Scientist: What is the starting design, and how does it sit on its target?

Colleague: It is a nanobody against an orphan protein from Paraglaciecola, possibly just one domain of it. No experiment stands behind the structures or binding outcomes here; all are predictions.

Scientist: The target sequence is MKFLLGLMLSLTLFGAVADEGDVADAALIAELKQYCNDIAEEDGTGGQNLNTFLLECVNNELTNEGYQKVEKI

The starting nanobody is QVQLQESGGGLVQAGSSLRLACAATGSRRPFIGMGWYRQAPGKQRGMVAIIKLGGRTEYADSVKGRFTISRDNAKNTVYLQMNSLKPEDTATYYCHASELGLYDGTFIEAHYWGQGTQVTVSS

The predicted pose of the binder on its target:
């Protein structure tokens, strides 16, 4: 009854930490920024600064479409 | 009021092509997503194809390589080109659209459906 080695290898199979989403190009970012600006104009920003709102809104949709988030717009 | 109107359905023979269109009215901004779903008698409504504002698409496995989704944001219209049609493609095809909004500080998607168009593929 010598063996438990198989259990130790299974821990490495779920260690995906890196963001593997596609990198969005500038044209997509500009389109999403305009879309999010329209939301801010029509629905408000929920009390957030406009630039902060736009970043969160753009990143919300980027992740929904399988893209990496951006750090600034 | 957002309304979706499908067109282009009909009765065709197997191997034929059809092009569905869905025009939206009443939206003040482009939809964040548009798509097509279908339901045959006795079955649940299932995704056929979706297309996001950024152009990314997804297809059901049963239609990959035969169907192509596209959208014209200026016309608020989504299309489904259906080639090499089979009897098992017979269904009511429903247009779907989603709109992102901010409600009480939370991003929420509103979903809209058309009334459906019949596609019948005879062998």
């Amino acid at each position: 009854m010598k063996f438990l080695l198989g259990l130790m290898l299974s821990l490495t199979l779920f260690g995906a930490v890196a963001d593997e989403g596609d990198v969005a190009d500038a044209a997509l970012i500009a389109e999403l920024k305009q879309y999010c600006n329209d939301i801010a104009e029509e629905d408000g920003t929920g009390g957030q600064n406009l630039n902060t709102f736009l970043l969160e809104c753009v990143n919300n949709e980027l992740t929904n479409e399988g893209y990496q988030k951006v750090e600034k717009i | 009021q957002v309304q979706l109107q499908e067109s282009g359905g009909g009765l065709v023979q197997a191997g034929s092509s059809l092009r569905l269109a869905c025009a939206a009215t009443g939206s003040r901004r482009p939809f964040i997503g548009m798509g097509w779903y279908r339901q045959a008698p006795g079955k649940q409504r299932g995704m056929v194809a979706i297309i996001k504002l950024g152009g990314r698409t997804e297809y059901a496995d049963s239609v990959k390589g035969r169907f192509t989704i596209s959208r014209d944001n200026a016309k608020n219209t989504v299309y489904l080109q259906m080639n090499s049609l089979k009897p098992e493609d017979t269904a009511t095809y429903y247009c779907h659209a989603s709109e992102l909004g901010l409600y009480d500080g939370t991003f929420i998607e509103a979903h809209y459906w058309g009334q459906g168009t019949q596609v019948t593929v005879s062998s």

Which residues meet?

Colleague: Numbering runs sequentially along each chain, with no antibody scheme. The site is acidic and mostly helical. The binder's Arg29, Ile32, Leu53 and Leu100 gather around target Tyr35, and Arg29 forms salt bridges with target Glu42 and Asp43. In CDR2, Lys52 rests against target Glu65 and Arg56 pairs with target Asp22. In CDR3, Leu102 and Phe107 lie against target Phe53.

Scientist: Can I order K52Y without worrying about losing binding?

Colleague: Yes, predicted binding holds steady. The tyrosine leans on target Glu65 as the lysine does, and binder Arg56 gains a hydrogen bond to target Tyr67. The lysine has no salt bridge to lose, which may explain the tolerance. The start remains the working design.

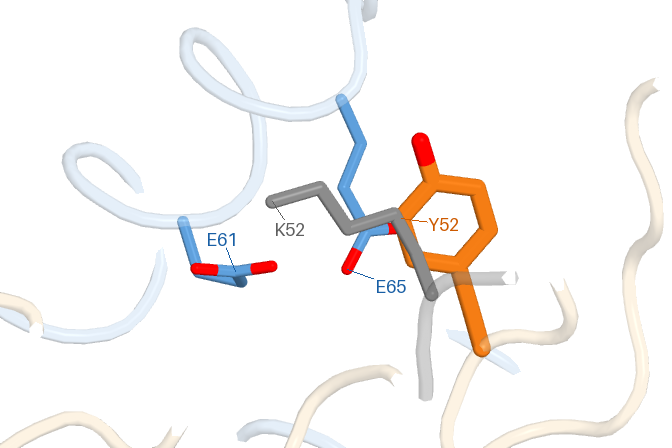
K52Y beside target Glu61 and Glu65, with the old side chain gray, the new one orange and target residues blue. Each close-up shows one of several predicted models, with close polar atoms joined by dashes; only those that persist from model to model count as bonds in the text.

Scientist: Is L53R worth synthesizing if my goal is tighter binding?

Colleague: No, it is predicted to bind worse, so leucine stays. This CDR2 leucine touches target Glu31 and Tyr35, while arginine keeps only Tyr35. Despite the acids nearby, the spot may prefer a compact, nonpolar side chain.

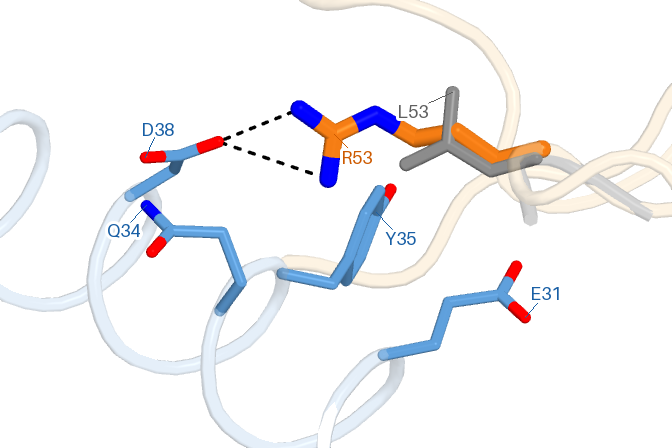
L53R near target Glu31 and Tyr35, with the old binder laid onto the new pose.

Scientist: For binding, is L100M an upgrade or a downgrade?

Colleague: Neither; it is a sideways move in the model and is not kept. Methionine, similarly hydrophobic, preserves leucine's contacts with target Tyr35 and Ile39 and the backbone hydrogen bond to Tyr35. Binder Pro30 loses its own backbone bond to Tyr35, at no evident cost.

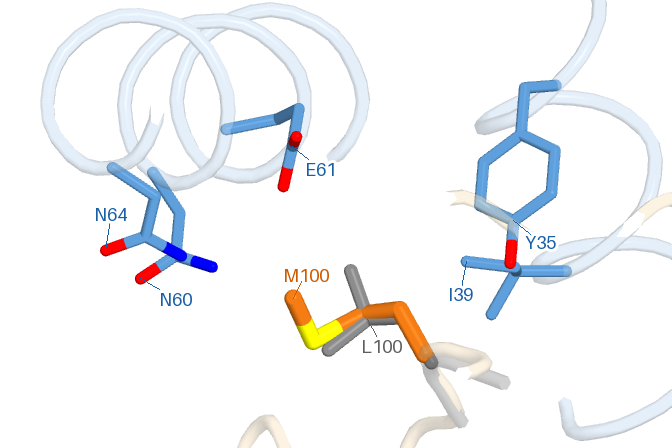
L100M beside target Tyr35 and Ile39.

Scientist: Does K52L+L102H hold on to the target more tightly?

Colleague: Seemingly not; its predicted grip stays similar, and neither swap is kept. Leu52 still touches target Glu65. His102 retains leucine's backbone bond to target Asp43 and contacts with Thr45 and Phe53, adding a hydrogen bond to the Gly44 backbone. Binder Gly54 gains a backbone bond to target Glu65, but Leu53, Leu100 and Phe107 each give up an interaction, so gains and losses may cancel.

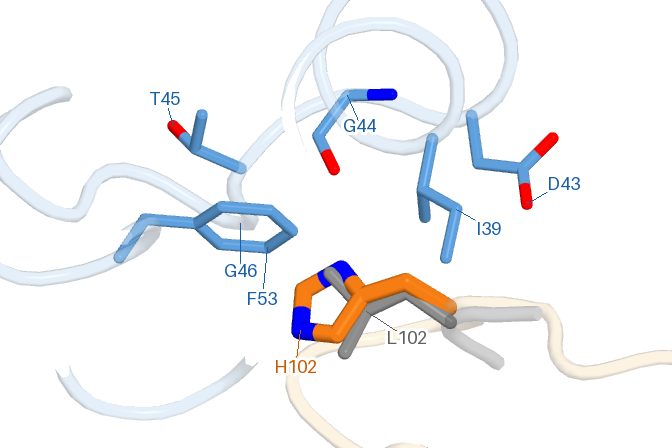
L102H near target Asp43, Gly44, Thr45 and Phe53.

Scientist: Could I order I32V+L100V and expect to keep binding?

Colleague: Yes, it should hold steady, though neither swap carries forward. Val32 in CDR1 still reaches target Tyr35 and Glu61. The shorter Val100 keeps target Ile39 and its backbone bond to Tyr35 but no longer nestles against that residue, and binder Pro30 loses its bond there. Perhaps in compensation, binder Arg28 meets target Glu42, and binder Glu109 no longer sits near the like-charged Glu61.

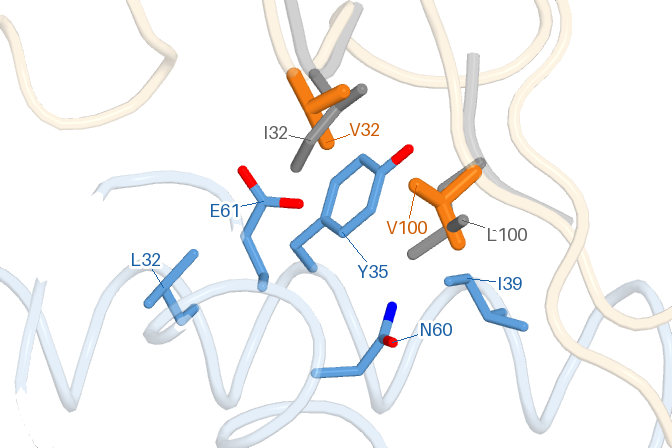
I32V+L100V near target Tyr35, Ile39 and Glu61.

Scientist: Is R29Q+L100T worth making for tighter binding?

Colleague: Yes, the predictions favor it, and it becomes the working design. Gln29 keeps only target Tyr35, giving up arginine's Ile39 contact and both salt bridges, and Pro30's backbone bond goes too. Thr100 preserves leucine's contacts and adds a hydrogen bond to target Glu61. Its methyl and hydroxyl plausibly suit a spot between nonpolar and acidic residues, but neither swap is tested alone.

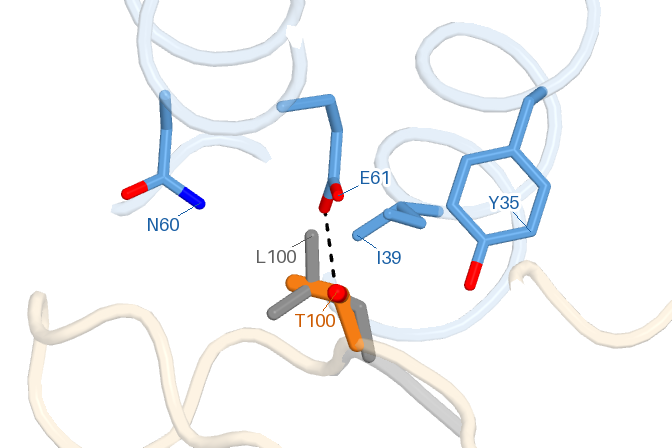
L100T among target Tyr35, Ile39 and Glu61.

Scientist: Would L53Q+L102W be an upgrade or a downgrade?

Colleague: A large predicted downgrade, and it is dropped. The model cannot place this mutant reliably, so there are no new contacts to read. It replaces the leucine against target Glu31 and Tyr35 and the one against Thr45 and Phe53. Glutamine's polarity or tryptophan's bulk could be responsible.

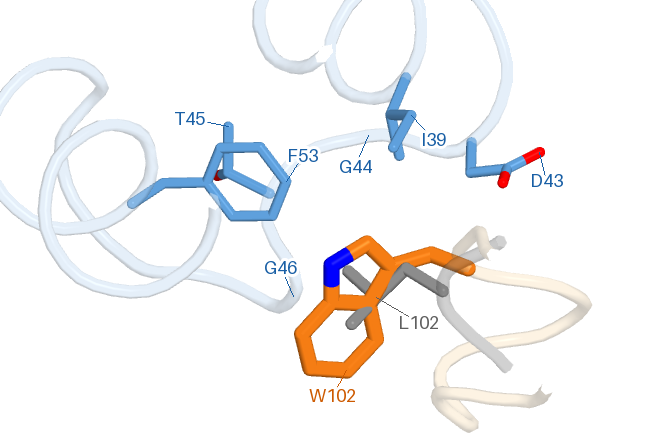
L102W near target Asp43, Thr45 and Phe53, with the mutant laid onto the earlier design's pose.

Scientist: Does L102Y+F107N grip more tightly?

Colleague: Seemingly not; its computed grip loosens sharply, and the pair is set aside. Its placement is also uncertain. Both original residues touch target Phe53, and binder Phe107 also covers target Glu56, Cys57 and Asn60. A small, polar asparagine would struggle to replace that ring, though this mutant cannot separate the swaps.

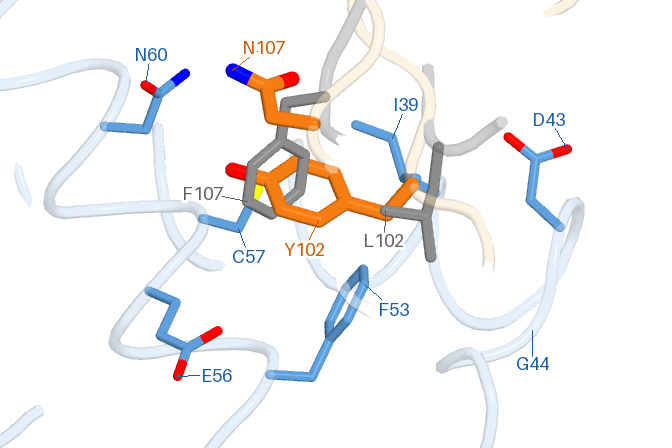
L102Y+F107N near target Asp43, Phe53, Cys57 and Asn60.

Scientist: Can I order L53R+L102I without risking binding?

Colleague: No, predicted binding drops steeply, so both leucines stay. This time Arg53 keeps target Glu31 and Tyr35 and even forms a salt bridge with Asp38. Ile102 holds only target Phe53, losing Thr45 and the backbone bond to Asp43, while binder Ile32 loses target Glu61. Isoleucine's branching near the backbone may fit poorly, but L53R is already unfavorable alone.

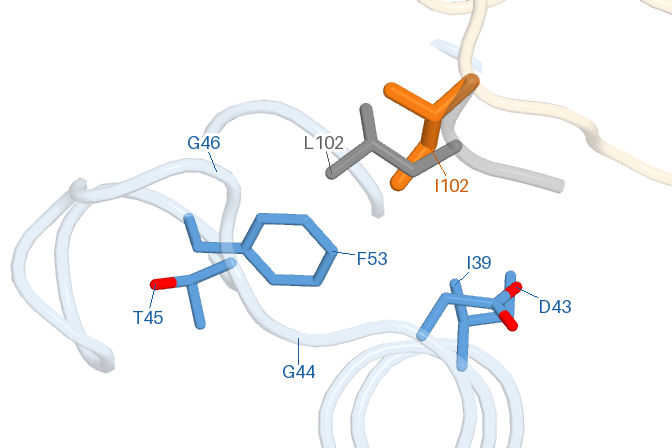
L102I near target Asp43, Thr45 and Phe53.

Scientist: Is L102Y by itself worth synthesizing?

Colleague: Yes, it is predicted to bind better and joins the working design. Tyrosine keeps leucine's backbone bond to target Asp43 and contacts with Thr45 and Phe53, and adds a hydrogen bond to Gln48. Binder Tyr103 also settles against Asp43. The ring apparently does leucine's job while carrying a hydroxyl farther out. This points to F107N as the trouble in the earlier pair.

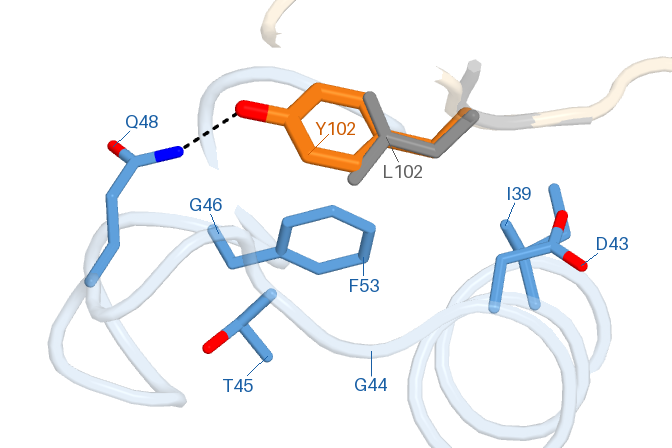
L102Y among target Asp43, Thr45, Gln48 and Phe53.

Scientist: Is G54S a step up or down?

Colleague: Neither, by prediction, so glycine stays. This CDR2 glycine only grazes target Leu28 and Glu31. Serine touches Leu28 and hydrogen bonds to target Glu65, and these added contacts don't explain the flat result.

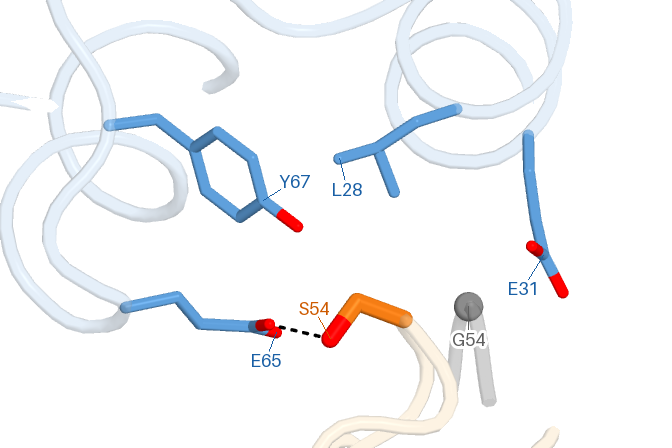
G54S near target Leu28, Glu31 and Glu65.

Scientist: Does F107Y hold the target more tightly?

Colleague: Seemingly not; the modelled grip is far weaker, and phenylalanine stays. Tyrosine keeps target Cys57 and Asn60 and hydrogen bonds to the Cys57 backbone, but loses Phe53 and Glu56. Accommodating the hydroxyl probably shifts the ring from its seat. Together with the asparagine mutant, this suggests the position needs a nonpolar ring.

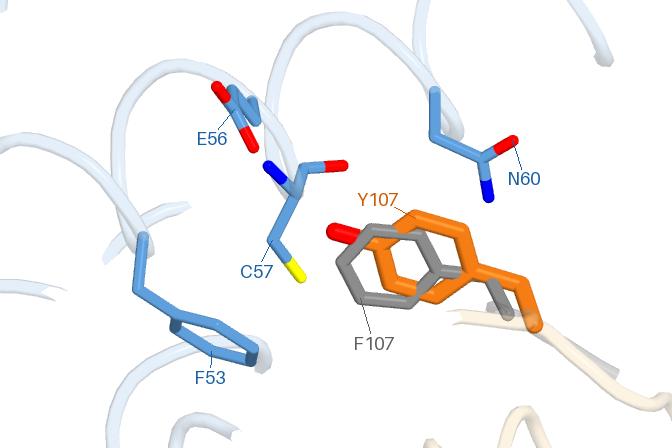
F107Y beside target Phe53, Glu56, Cys57 and Asn60.

Scientist: Is P30R safe to order?

Colleague: Yes, binding is expected to hold steady, but the swap is not kept. The CDR1 proline now just brushes target Tyr35, whereas arginine forms a salt bridge with target Glu31. Competition from water, or the loss of proline's rigidity, might offset that gain.

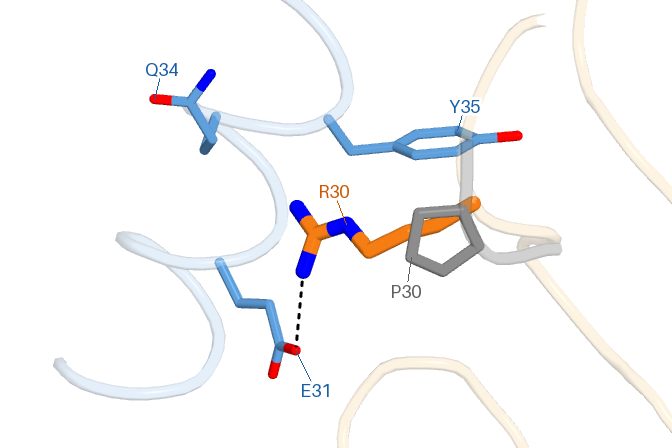
P30R near target Glu31 and Tyr35.

Scientist: If I want tighter binding, is K52R+G101R worth making?

Colleague: Yes, predicted binding improves, and both swaps enter the working design. Arg52 keeps lysine's contact with target Glu65 and adds a salt bridge to it. Gly101 in CDR3 hardly reaches target Ile39 and Asp43, while Arg101 pairs with Asp43, which binder Tyr103 stops touching. Both arginines plausibly complement the acidic surface, though their shares of the gain are unknown.

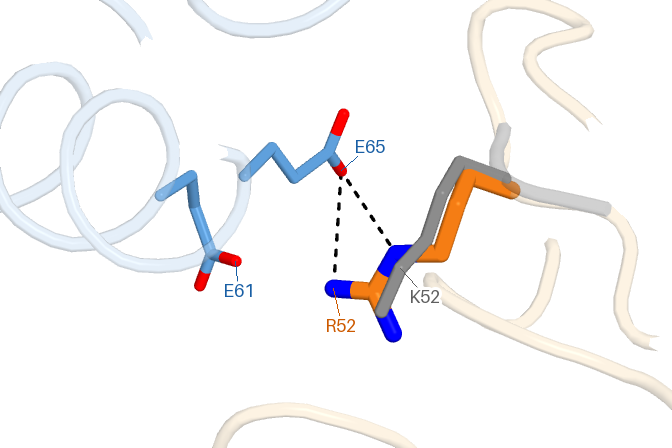
K52R beside target Glu61 and Glu65.

Scientist: Is G54S+S98E an upgrade or a downgrade?

Colleague: Neither; the prediction moves sideways, and the working design stands. Ser54 again adds a contact with target Leu28 and a hydrogen bond to Glu65. Binder position 98 makes no lasting target contact as serine or glutamate, which may be why the extra negative charge is tolerated.

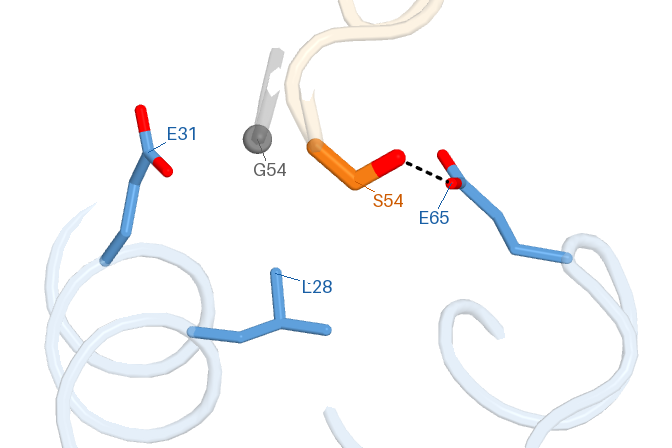
G54S near target Leu28, Glu31 and Glu65.

Scientist: Does L53K+T100N hold on more tightly?

Colleague: Seemingly not; its predicted grip loosens greatly, and it is dropped. Lys53 keeps leucine's contacts with target Glu31 and Tyr35. Asn100 keeps Tyr35 and the backbone bond but loses threonine's hold on target Ile39 and Glu61, including the Glu61 hydrogen bond. Binder Arg52 gains a salt bridge with Glu61. Weaker packing at 100 and a charge at 53 could both contribute.

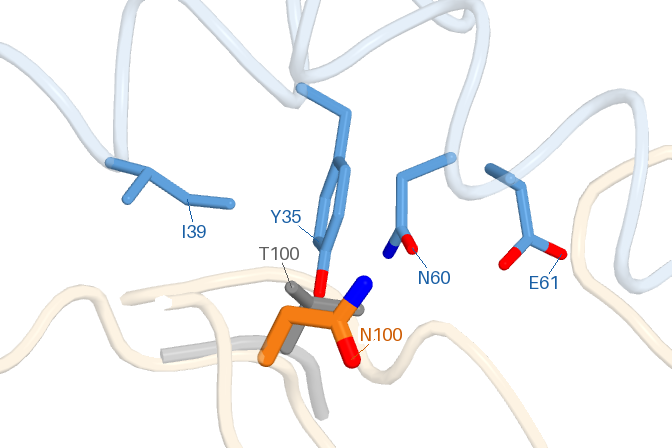
T100N near target Tyr35, Ile39 and Glu61.

Scientist: Which design is best overall?

Colleague: The one carrying R29Q+K52R+L100T+G101R+L102Y. It is predicted to bind far better than the start, with a confidently modelled interface.

Its sequence is QVQLQESGGGLVQAGSSLRLACAATGSRQPFIGMGWYRQAPGKQRGMVAIIRLGGRTEYADSVKGRFTISRDNAKNTVYLQMNSLKPEDTATYYCHASETRYYDGTFIEAHYWGQGTQVTVSS

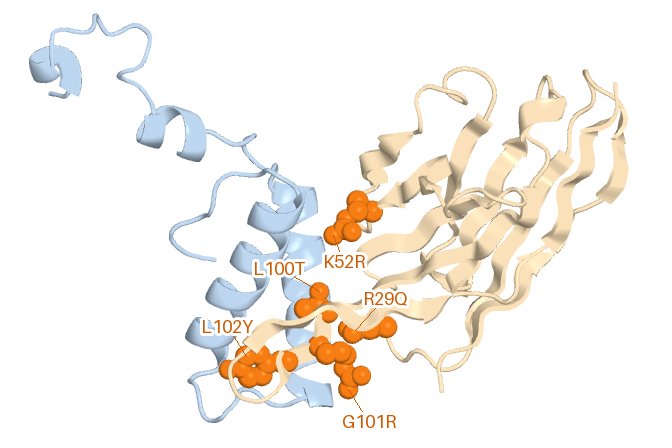
The final complex, with the target pale blue, the binder pale orange and side chains that differ from the start as orange spheres.

Scientist: So what does this target want from a binder?

Colleague: The predictions favor nonpolar packing supported by well-placed polar groups. Binder Gln29, Ile32, Leu53 and Thr100 surround target Tyr35. Leucine is preferred at 53, while at 100 the favored threonine both touches target Ile39 and hydrogen bonds to Glu61. Target Phe53 is best met by phenylalanine at binder 107 and by tyrosine at 102, which also reaches target Gln48. Arginines at binder 52, 56 and 101 pair with target Glu65, Asp22 and Asp43, respectively.

The predictions argue against polar replacements at 107, even tyrosine, and against charged or polar residues at 53. Tryptophan or isoleucine at 102 and asparagine at 100 are suspect, though each appears only alongside a swap at 53. An extra salt bridge or hydrogen bond is not enough in itself, as binder positions 30 and 54 show. The favored designs add such bonds while keeping the packing around target Tyr35 and Phe53.